# A nanobody variant series against a cyanobacterial response regulatory domain

The starting design is a nanobody (VHH) that sits mainly against the helices of its target, a response regulatory domain-containing protein from Cyanobacteriota, with CDR2 and CDR3 supplying most of the contact. All structures and effects on binding described here are computational predictions, not measurements.

Target sequence: MSTTLMGTILIVEDTLSELELMSHYLRESGYNVINAIGAKEALNKVLEQKPDVIVTDVVMPGMSGFELCRRLKTHPVTEKIPIVICSSKNQEIDRLWGMKQGADAYLTKPFTREQILRAIKSVAL

Starting nanobody: QVQLVESGGGMVQPGGSLRLSCAASGFTFSSYAMSWVRRAPGKGPEWVSTIFFSGDGTYYADSVKGRFTISRDNAKNTLYLQMNSLKPEDTALYYCARIPPMAPSPEEYDYWGQGTQVTVSS

Residues are numbered sequentially along each chain, not by an antibody scheme. Target W97 lies at the centre of the interface, where binder A33, F52, F53, I99 and P106 gather around it and the backbone of binder A103 forms a hydrogen bond with it. Binder T50, F52, Y59 and P106 cover target I93. Binder F52 and Y59 also meet target L96, while F52 and F53 lie against target K100. In CDR3, the P101 backbone hydrogen-bonds to target Q101, and M102 rests on target E67 and R70.

Each step compares one variant with the template, the best-ranked design up to that point.

## 1. S54D

The CDR2 edit S54D is expected to enhance affinity. The serine has no consistent partner on the target, whereas the aspartate just reaches target K100. Although the contact is marginal, a negative charge near a lysine plausibly adds electrostatic attraction. D54 becomes part of the template.

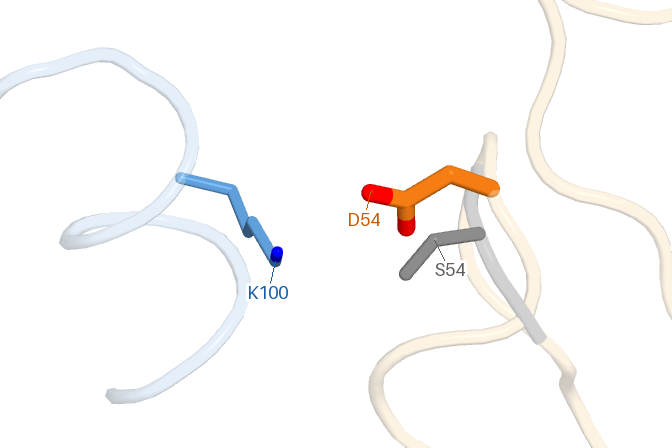
Binder edit S54D beside target K100, with the old side chain in gray, the new one in orange and the target residue in blue. Here and below, any dashes link polar atoms that lie close in one sampled model; only those that persist from model to model count as bonds in the text.

## 2. P106M

P106M, in CDR3, is expected to reduce affinity sharply. The proline lies against target I93 and W97, but the methionine variant cannot be placed on the target reliably. Since methionine is also nonpolar, hydrophobicity alone seems insufficient here. The template keeps P106.

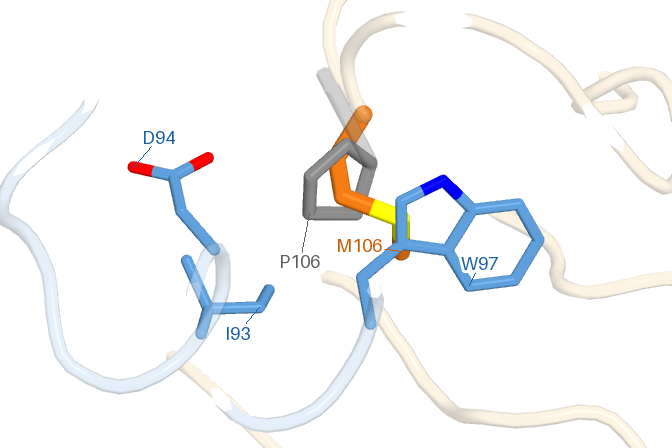
Binder edit P106M with target I93, D94 and W97.

## 3. P106G

At the same position, P106G is expected to reduce affinity greatly. Glycine removes the ring that meets target I93 and W97, and no dependable binding geometry emerges. Lost packing and a more flexible backbone could both contribute. The edit is not retained.

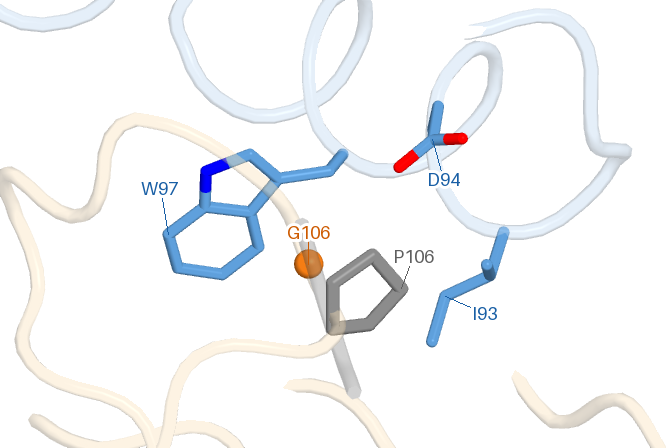
Target I93, D94 and W97 around binder edit P106G.

## 4. P106F

P106F is expected to reduce affinity, though less severely than methionine or glycine. An aromatic ring might replace some of the proline's contact with target I93 and W97, but the variant's placement is too uncertain to confirm this. The template is unchanged.

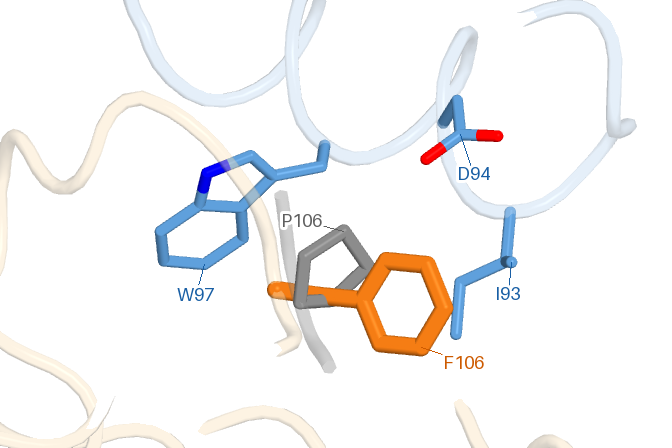
Close-up of binder edit P106F, showing target I93, D94 and W97.

## 5. A103Q

The CDR3 edit A103Q is expected to reduce affinity by a wide margin. The alanine hydrogen-bonds to target W97 through its backbone, and the glutamine variant has no well-defined bound arrangement. Glutamine offers the same backbone groups, so a possible explanation is that its longer side chain does not fit where the loop approaches the tryptophan. A103 stays.

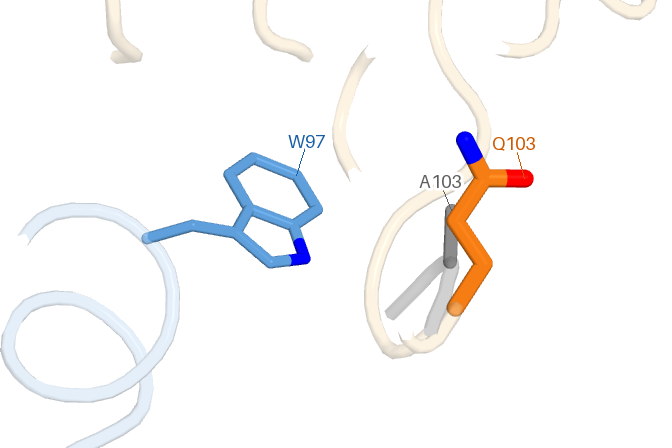
Binder edit A103Q next to target W97.

## 6. P106D

P106D is expected to reduce affinity strongly. It puts a charged group where the proline meets the largely nonpolar target I93 and W97, and the resulting complex is uncertain. The cost of burying a carboxylate, or repulsion from nearby target D94, may add to the loss of the ring. The edit is set aside.

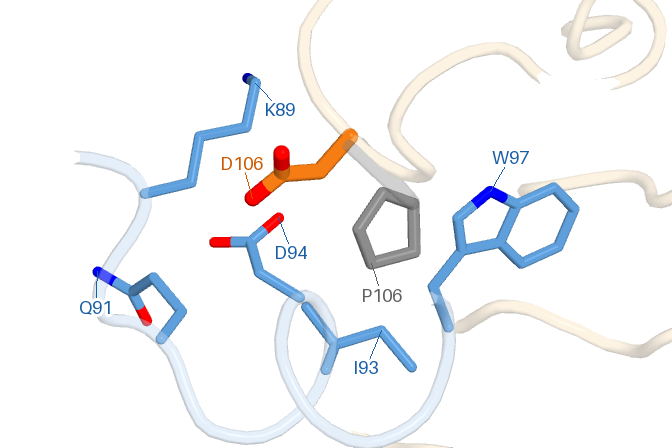
Binder edit P106D with target K89, Q91, I93, D94 and W97.

## 7. P106Y

Introducing P106Y is expected to reduce affinity. As with phenylalanine, the penalty is smaller than for the nonaromatic replacements, yet no trustworthy contacts take the place of those with target I93 and W97. Proline outranks flexible, small, acidic and aromatic alternatives, which suggests that its compact shape and restrained backbone suit this site. It remains in the template.

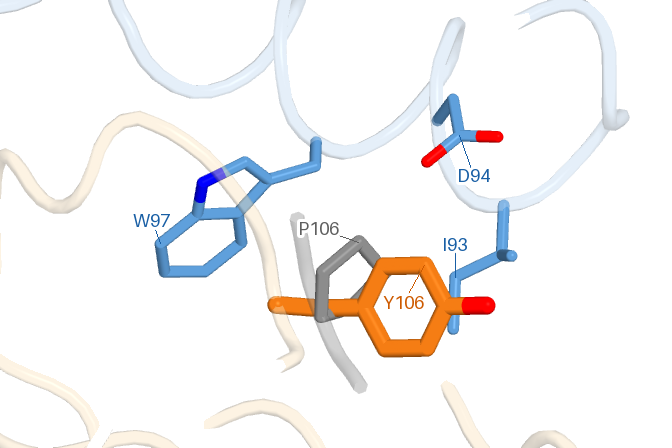
Binder edit P106Y alongside target I93, D94 and W97.

## 8. M102F

M102F, in CDR3, is expected to enhance affinity. Phenylalanine keeps the methionine's contacts with target E67 and R70 and also reaches target F66. Further along the loop, binder P104 now settles against target V59. A flat, rigid ring probably complements both the target's phenylalanine and the aliphatic stems of the charged residues, and it may help seat the neighbouring loop. The template now carries S54D/M102F.

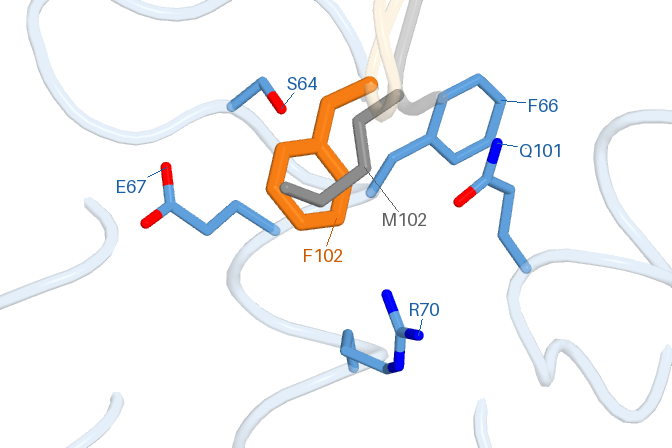
Binder edit M102F among target S64, F66, E67, R70 and Q101.

## 9. F52W

The CDR2 edit F52W is expected to enhance affinity substantially. The template's phenylalanine and the new tryptophan both contact target L96, W97 and K100, so a change of partners does not explain the gain. The larger indole may cover the same helical surface more completely. The edit is carried forward, giving S54D/M102F/F52W.

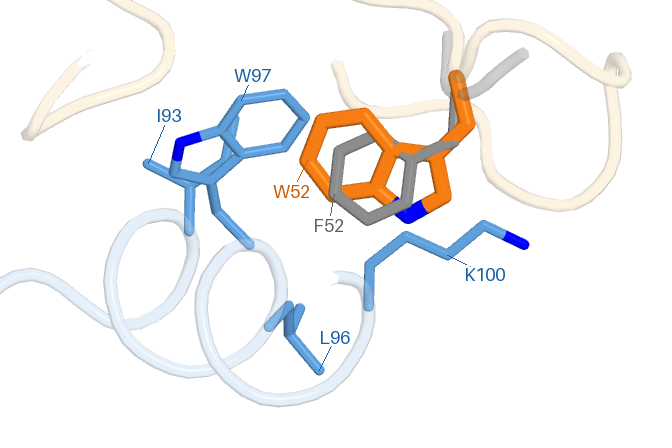
Binder edit F52W with target I93, L96, W97 and K100.

## 10. F102M

F102M, which restores the starting residue, is expected to reduce affinity markedly. Methionine still meets target E67 and R70, but the contact with target F66 disappears, as does that between binder P104 and target V59. This mirrors step 8 and indicates that the phenylalanine remains valuable with binder W52 present. The template retains F102.

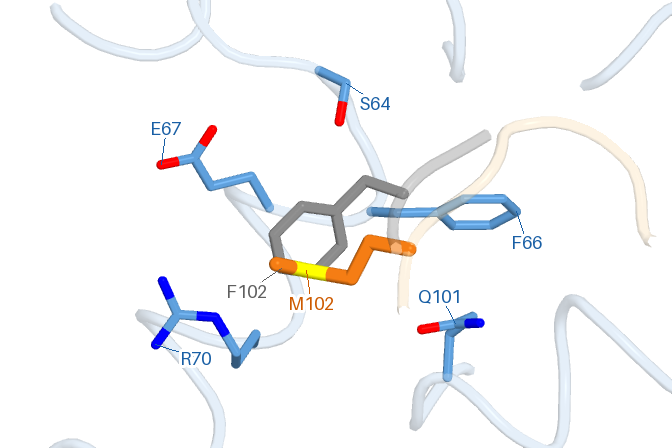
Target S64, F66, E67, R70 and Q101 around binder edit F102M.

## 11. P104I

In CDR3, P104I is expected to reduce affinity greatly. The proline rests on target V59, whereas the isoleucine variant yields no reliable bound structure. Isoleucine is ordinarily a reasonable partner for valine, so the loss may reflect proline's role in shaping the loop. P104 is kept.

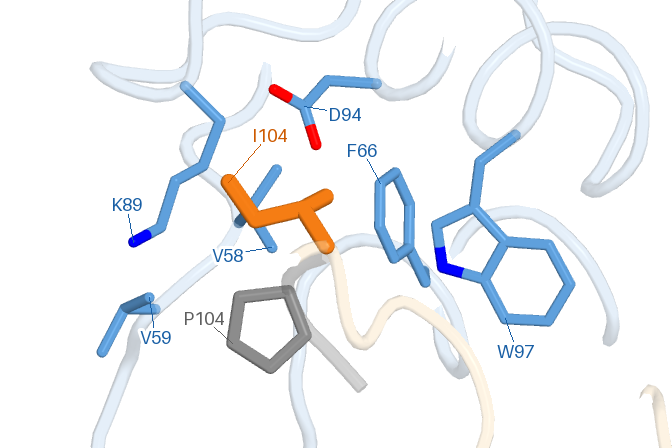
Binder edit P104I, laid onto the template's pose, with target V58, V59, F66, K89, D94 and W97.

## 12. P104D

P104D is expected to reduce affinity steeply. In place of the proline's packing against target V59, the aspartate only grazes target V58, V59, F66, K89 and W97.

The changes extend to CDR2. Binder W52 loses target L96, binder F53 loses target K100, and the salt bridge that binder D54 makes with K100 in the current template is broken. A new backbone hydrogen bond between binder D56 and target K100 does not compensate. Together with step 11, this suggests that the proline helps position the nanobody as a whole. The edit is dropped.

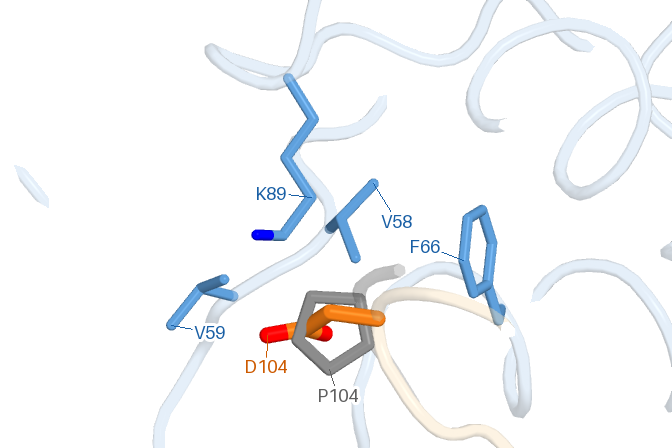
Binder edit P104D near target V58, V59, F66 and K89.

## 13. W52Y

The aromatic exchange W52Y is expected to reduce affinity severely. Tyrosine keeps target W97 and K100 but no longer reaches L96. Target K100 also loses its packing with binder F53 and its salt bridge with binder D54, and the backbone hydrogen bond between binder P101 and target Q101 is gone. Both phenylalanine and tyrosine rank well below tryptophan, so ring size probably matters beyond aromatic character. W52 stays in the template.

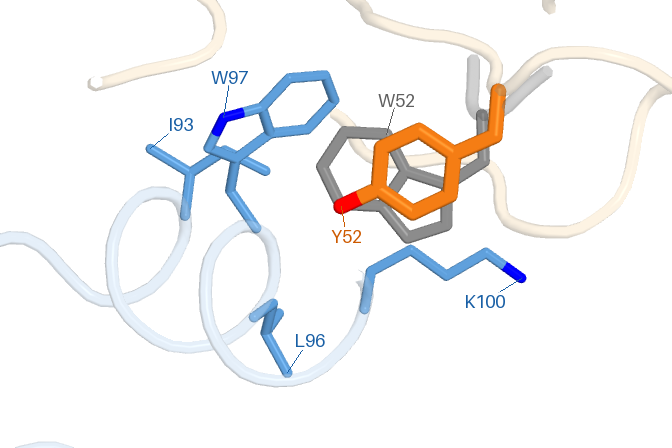
Close-up of binder edit W52Y, showing target I93, L96, W97 and K100.

## 14. P101Y

The CDR3 edit P101Y is expected to reduce affinity by a large amount. The proline's backbone hydrogen-bonds to target Q101, and with tyrosine the binding mode is unresolved. Proline may hold the backbone in position for that bond, or tyrosine may be too bulky, and the contacts cannot distinguish the two. The template is unaltered.

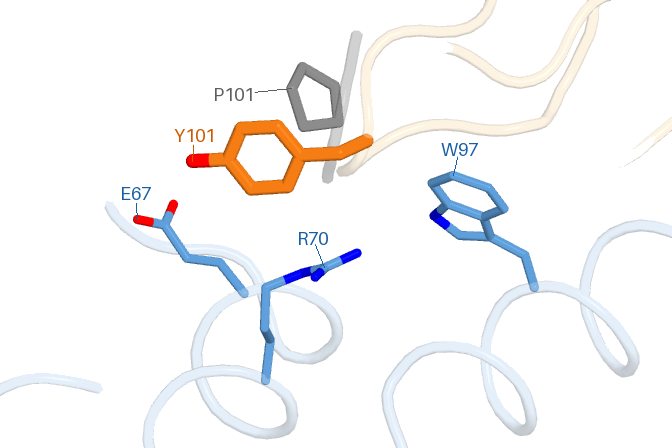
Binder edit P101Y with target E67, R70 and W97.

## 15. S105V

S105V, also in CDR3, is expected to reduce affinity sharply. In the template, the serine lies against target K89 and hydrogen-bonds to target D94. Valine preserves the lysine contact but has no hydroxyl, and the hydrogen bond is lost. Depriving the target's carboxylate of this polar partner is the likely cost. S105 is retained.

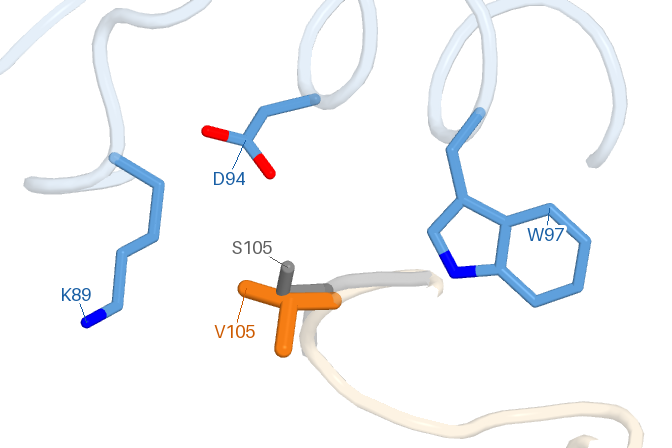
Binder edit S105V beside target K89, D94 and W97.

## 16. E107F

The CDR3 edit E107F is expected to leave affinity essentially unchanged. The glutamate makes no persistent contact, while phenylalanine meets target I93, and binder P106 gains contact with target D94. Why these additions bring no benefit is not evident from the contacts, although I93 is already well covered by other binder residues. The template keeps E107.

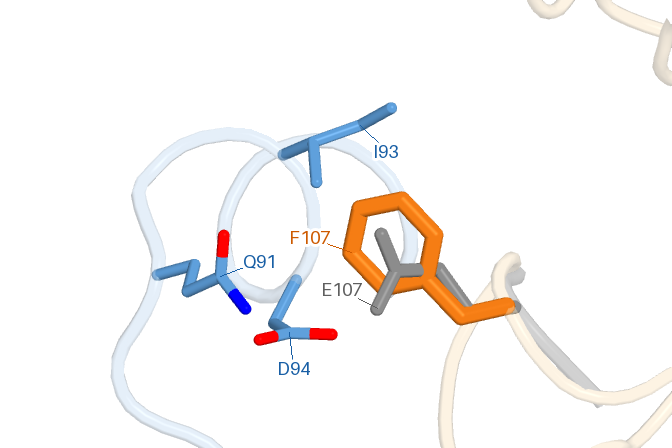
Binder edit E107F with target Q91, I93 and D94.

## The best-ranked design and the target's preferences

The best design in the series is S54D/M102F/F52W, the template since step 9. Its interface is modelled with confidence, and its predicted affinity is much higher than that of the starting nanobody.

Final sequence: QVQLVESGGGMVQPGGSLRLSCAASGFTFSSYAMSWVRRAPGKGPEWVSTIWFDGDGTYYADSVKGRFTISRDNAKNTLYLQMNSLKPEDTALYYCARIPPFAPSPEEYDYWGQGTQVTVSS

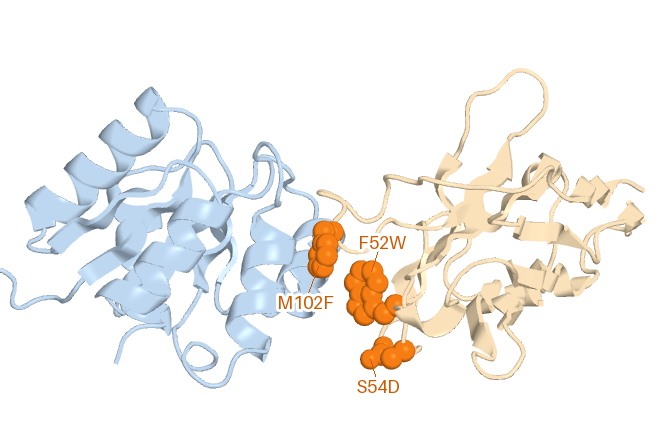
The whole final complex, with the target in pale blue, the binder in pale orange and the side chains changed by S54D/M102F/F52W as orange spheres.

The predictions favor a binder that surrounds target W97 and covers the adjoining helical face with nonpolar side chains. Binder A33, W52, I99 and P106 enclose W97, framework W47 joins Y59 and P106 on target I93, and W52 and Y59 cover target L96. Among the residues compared, the broad ring of tryptophan is preferred at binder position 52, and phenylalanine at position 102, where it spans target F66, E67 and R70.

Around this core, the predictions favor matched polar partners. An aspartate at binder position 54 pairs with target K100, which also lies against binder W52 and F53, and a small hydroxyl side chain at position 105 bonds to target D94. CDR3 fares best with alanine at 103 and prolines at 101, 104 and 106, which probably maintain the shape needed for its backbone hydrogen bonds to target W97 and Q101.

The changes to avoid in the binder, on these predictions, are replacing those prolines, adding bulk at 103, removing the hydroxyl at 105, shrinking the ring at 52 and giving up the ring at 102. Extra aromatic contact at 107 offers no expected advantage.